Substitutions in a nanobody against the SHD domain of mouse Stonin-1

The starting design was a 120-residue nanobody (VHH) modelled against the SHD domain of mouse Stonin-1, where it sat across a patch of strands and loops, mainly using CDR2 and CDR3.

Target sequence: GWSFMLRIPEKKNMMSSRQWGPIFLKVLPGGILQMYYEKGLEKPFKEFQLDPHCRLSEPKLENFSMAGKIHTVKVEHVSYSEKRKYHAKTEVVHEPEVEQMLKLGSTEHRDFLEFLTTVEEELIKLPATAKPKN

Starting nanobody: EVQLVESGGGLVQPGGSLTLSCAASGSISSFILMAWYRQAPGKKRELVAEILWWGGTNYMDSVKGRFTISRDNAKNSVYLQMNSLRAEDTAVYYCAADVFNDFGTSKYHWGQGTLVTVSS

In CDR2, W53 lay among target L6, I8, G21, I23 and Y37 and hydrogen-bonded to the backbone of target P22, while its neighbour W54 covered target G21 and P22. Binder L47, E50 and N58 gathered around target M15, with E50 also hydrogen-bonding to target S16. In CDR3, D98 formed a salt bridge with target K11, F100 rested against target L6, F45 and K46, and F103 met target P9.

All structures and outcomes here were computed by a prediction model, not measured, and real binding may differ. Numbering runs sequentially along each chain, without an antibody scheme. Every substitution was in the binder, and the parent sequence means the best design going into a step.

1. The first step was I28L/L52M/G56D/T57A. Binder L52 in CDR2 only grazed target I8 and Q19, while I28 in CDR1 and G56 and T57 in CDR2 had no lasting contacts. Once these substitutions were in the sequence, predicted affinity was higher, and the variant became the parent sequence. D56 formed a salt bridge with target R18, M52 lay against target M14, L28 brushed target F45, and A57 stayed uninvolved. Pairing an acid with the arginine was a plausible source of the gain, although no substitution was tested alone.

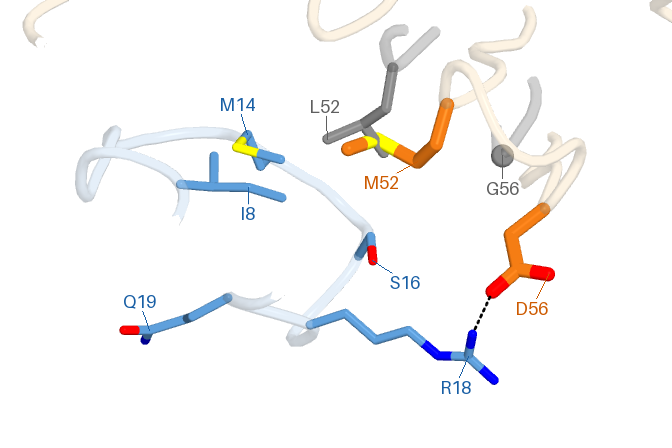
L52M and G56D near target I8, M14, R18 and Q19, with old side chains in gray, new ones in orange and target residues in blue. Here and below, any dashes link polar atoms that lie close in one sampled model; only those that persist from model to model count as bonds in the text.

2. W53Y/W54D/S106L/Y108F altered CDR2 and CDR3. Both tryptophans contacted target I8, G21 and P22, while S106 skimmed target K11 and Y108 had no regular partner. As far as binding the target went, the combination was predicted to be detrimental, and it was dropped. Y53 hydrogen-bonded to the target backbone, D54 paired with target R18, and L106 and F108 reached target P9 and M14, respectively. However, neither Y53 nor D54 touched target I8, suggesting that the new contacts could not repay the loss of the broad indole rings.

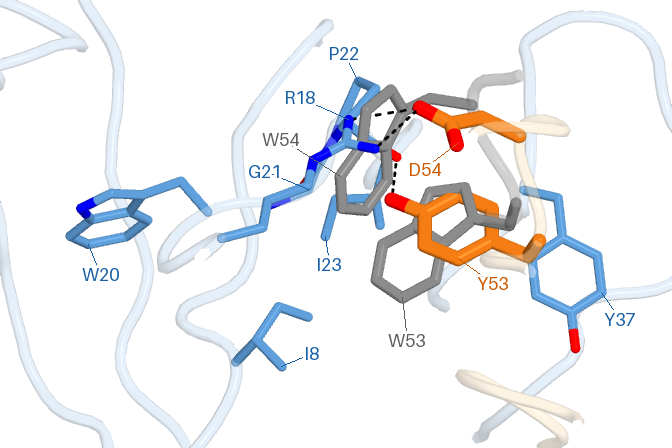
W53Y and W54D with target I8, R18, G21, P22, I23 and Y37.

3. Next came F31P/W53Y/W54D/N58Y. The backbone of F31 in CDR1 hydrogen-bonded to target Y37, the tryptophans covered target G21 and P22, and N58 touched target M15. Modelled binding under these substitutions was severely impaired, so the parent sequence stayed. The variant could not be placed reliably, leaving its contacts unknown. Proline restricts the backbone and lacks an amide hydrogen, which may have compounded the loss of the tryptophans.

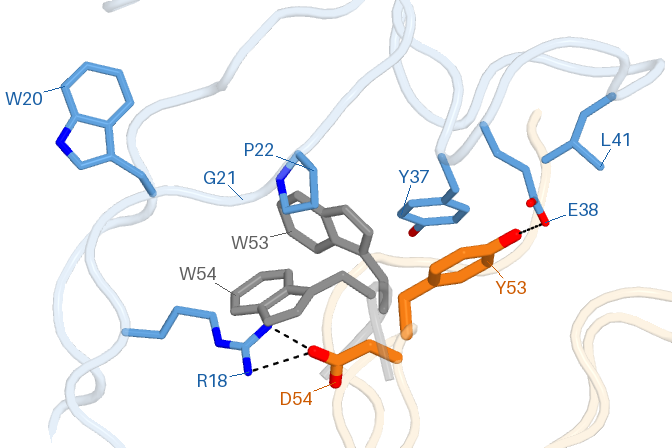
W53Y and W54D with target R18, W20, P22, Y37, E38 and L41.

4. D98Y replaced the CDR3 aspartate lying against target K11. The predicted affinity it conferred trailed that of the parent sequence, and D98 was retained. The tyrosine touched target K11 and M14, but binder W53 lost target I8 and binder F100 lost target L6. Removing a negative charge beside the lysine, or disturbing those other contacts, may have outweighed the added surface.

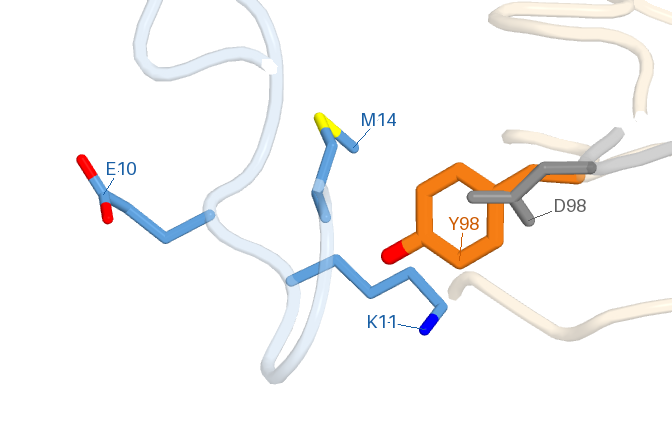
D98Y beside target E10, K11 and M14.

5. K107Q removed the charge from a CDR3 residue in glancing contact with target K11. Given this substitution, the variant was expected to roughly equal the parent sequence in binding, and it was not carried forward. Q107 had no persistent partner, and contacts elsewhere were both gained and lost. The position was probably too peripheral for its charge to matter much.

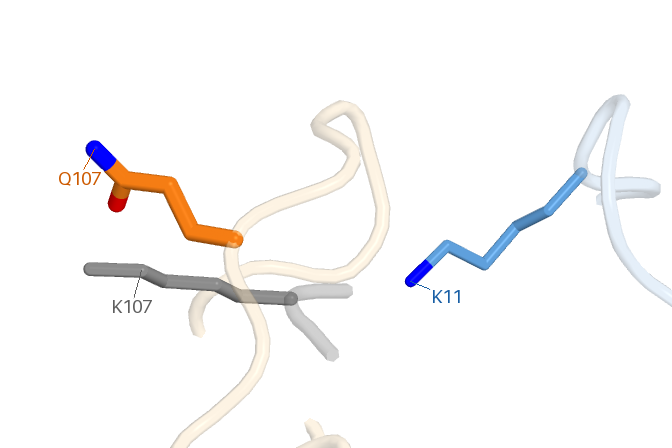
K107Q near target K11.

6. W53Q exchanged the CDR2 tryptophan that spanned target I8, G21, P22, I23 and Y37. For this substitution, the model expected binding to fall sharply, and it was discarded. No trustworthy arrangement of the complex emerged. Glutamine can donate a hydrogen bond, as tryptophan does, so the missing ingredient was likely the large, rigid, hydrophobic ring.

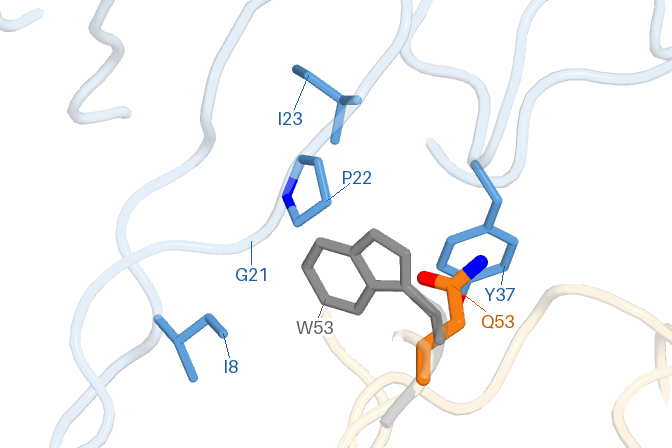
W53Q with target I8, G21, P22, I23 and Y37.

7. S30W enlarged a CDR1 serine that touched target F45 and hydrogen-bonded to its backbone. With it in the sequence, predicted affinity was much higher, making this the new parent sequence. W30 stretched across target L6, I8, P9 and F45. The nanobody shifted, with its framework N73 gaining a hydrogen bond to target E38 and its D102 a salt bridge to target K46, while its F100 left target L6. The indole probably buried a hydrophobic patch that serine was too small to cover.

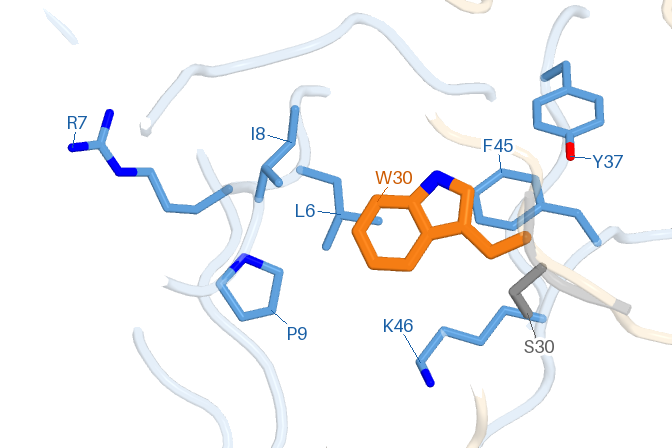
S30W among target L6, I8, P9, Y37, F45 and K46.

8. L28I/W30S/I32L/N101D mostly concerned CDR1, where L28 touched target P44, W30 covered the patch around target P9 and F45, and I32 met target I8. N101 in CDR3 had no stable contact. For binding the target, the set was predicted to be strongly detrimental and was not kept. The nanobody moved, I28 lost contact and L32 only brushed target P9. S30 hydrogen-bonded to the backbone of target F45, and the D101 backbone to target K46. Undoing the previous step was the likeliest cause, though the other substitutions may have contributed.

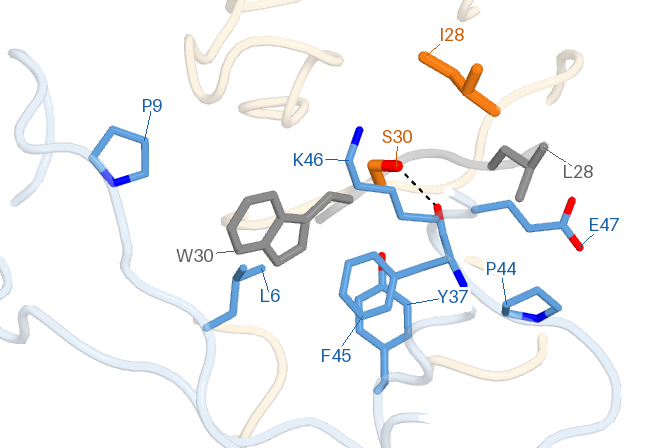
W30S and L28I with target L6, P9, P44, F45 and K46.

9. W30Y put a different aromatic in place of the tryptophan lying on target L6, I8, P9 and F45. Computed binding under this substitution was greatly impaired, and W30 stayed. Tyrosine contacted target F45 and K46 but missed the rest of the patch. The binder also repositioned, losing hydrogen bonds to target Y37 and E38. Aromatic character alone was apparently insufficient without the size and shape of the indole.

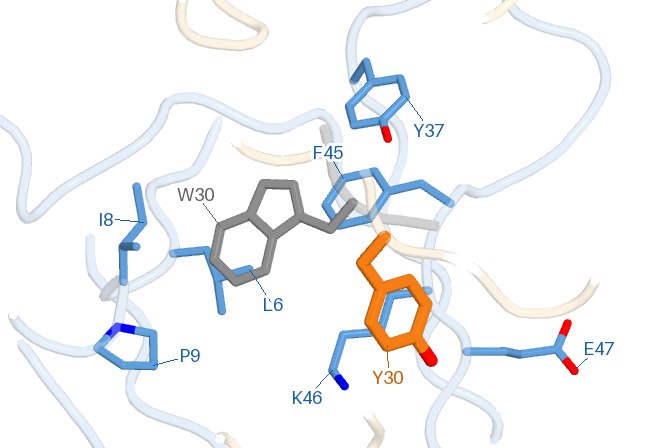
W30Y with target L6, I8, P9, F45 and K46.

10. L28I/I32L/W53Y/W54D changed the CDR1 residues touching target P44 and I8, along with the CDR2 tryptophans around target I8, G21 and P22. The predicted affinity fell far behind that of the parent sequence, which was retained. The docking was too uncertain to interpret. Every step containing W53Y/W54D had lost ground, which cast suspicion on the pair without isolating either member.

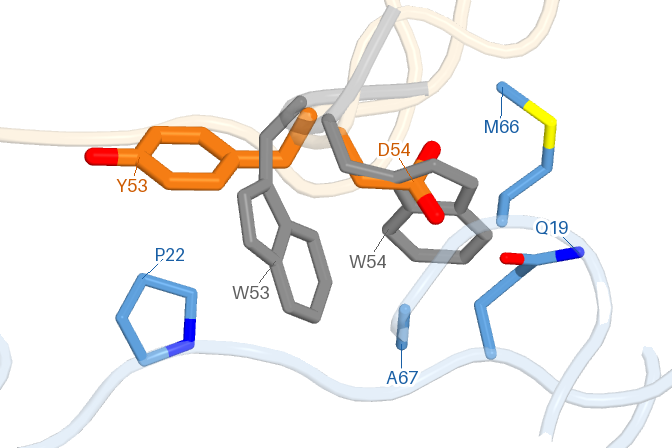
W53Y and W54D near target Q19, P22, M66 and A67, with the old binder overlaid on the new pose.

11. W53T placed a small, branched residue where tryptophan contacted target I8, G21 and Y37 and hydrogen-bonded to the P22 backbone. Given this change, the variant was expected to fall short of the parent sequence in binding, and it was set aside. T53 kept only target Y37. Binder F100 picked up target I8, but the salt bridge from binder D102 to target K46 disappeared. Threonine was presumably too short to span the site.

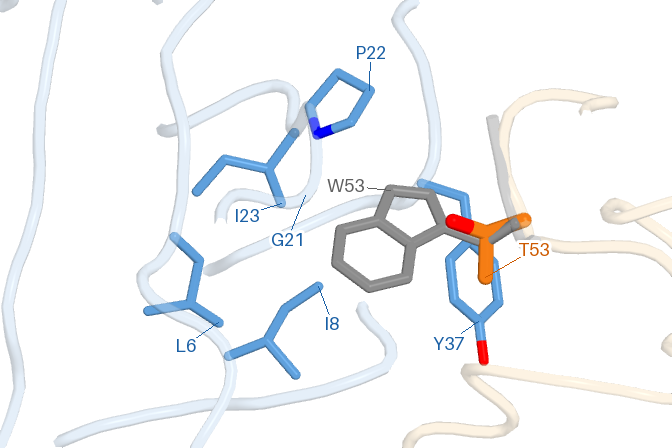
W53T with target L6, I8, G21, P22, I23 and Y37.

12. M52S/W53I/D98Q/Y108L replaced the same tryptophan together with M52, which grazed target I8, D98, which paired with target K11, and the unengaged Y108. The model expected binding to fall steeply, so the parent sequence was unchanged. There was no dependable structure from which to read contacts. Losing both the indole and the acid was a reasonable explanation, since single substitutions at those positions had each been unfavorable.

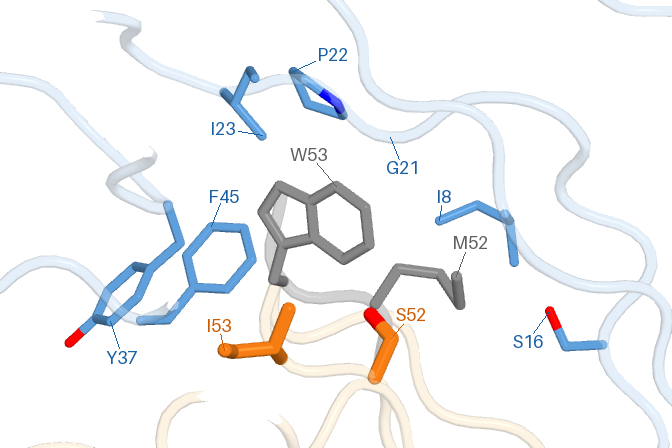
W53I and M52S with target I8, S16, G21, P22, I23 and Y37.

13. M52L/F100G restored the original CDR2 leucine and removed a CDR3 ring. M52 had been in light contact with target I8, and F100 lay against target P9. Once both were in the sequence, predicted affinity was higher, and the variant became the parent sequence. L52 leaned on target R18, while G100 made no lasting contact. Binder L28 gained target E47 and binder I32 gained target P9, although W30 lost target I8. Removing the phenylalanine may have let CDR1 settle, but the leucine could equally have been responsible.

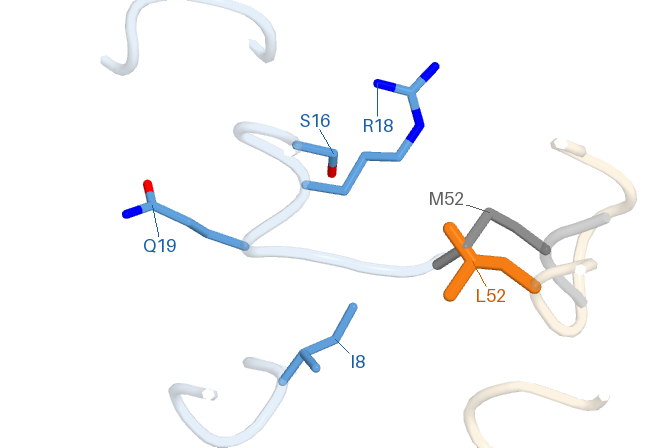
M52L beside target I8, S16, R18 and Q19.

14. W30S/D56E replaced the tryptophan on target L6, P9 and F45 and lengthened the acid paired with target R18. As far as binding went, the pair was predicted to be highly detrimental, and it was rejected. E56 preserved the salt bridge, while S30 hydrogen-bonded to the backbone of target F45 and K46. The nanobody shifted, and its L28 lost target P44 and E47. With the charge pair intact, the missing indole was the more likely cause.

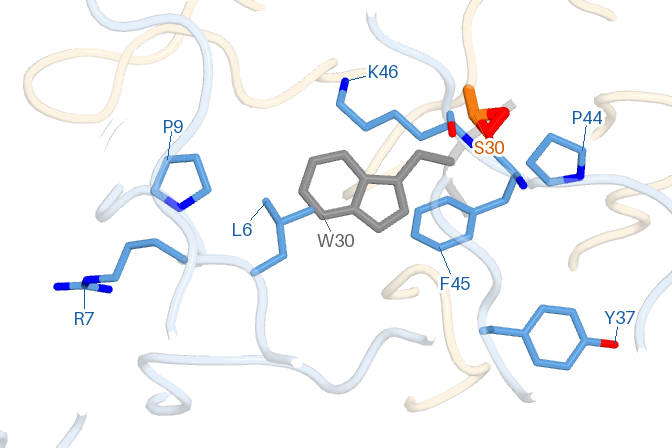
W30S with target L6, P9, Y37, P44, F45 and K46.

The best design overall came from step 13. It differed from the start by I28L/S30W/G56D/T57A/F100G, had a confidently modelled interface and was predicted to bind far better.

Final nanobody: EVQLVESGGGLVQPGGSLTLSCAASGSLSWFILMAWYRQAPGKKRELVAEILWWGDANYMDSVKGRFTISRDNAKNSVYLQMNSLRAEDTAVYYCAADVGNDFGTSKYHWGQGTLVTVSS

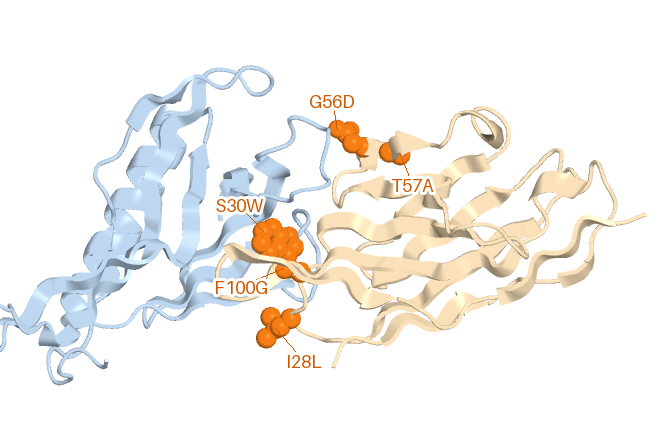
The whole final complex, with the target in pale blue, the binder in pale orange and side chains that differ from the start as orange spheres.

Against this target, the predictions favored broad hydrophobic rings supported by complementary charges. The clearest preferences were tryptophan at binder position 30, covering target L6, P9 and F45, and tryptophan at 53, lying among target I8, G21, I23 and Y37 while hydrogen-bonding to the P22 backbone. Binder W54 extended that surface, although it was never changed alone. Aliphatic residues at binder 28, 32 and 52 added contact nearby, and the CDR1 backbone hydrogen-bonded to target Y37 and F45.

The favored design also placed acids at binder 56, 98 and 102, opposite target R18, K11 and K46, respectively, with only position 98 tested by itself. It did not appear to need a ring at 100 or a positive charge at 107. The predictions argued against putting tyrosine at 98 and, above all, against trading W30 or W53 for smaller side chains, even ones that were aromatic or offered new hydrogen bonds.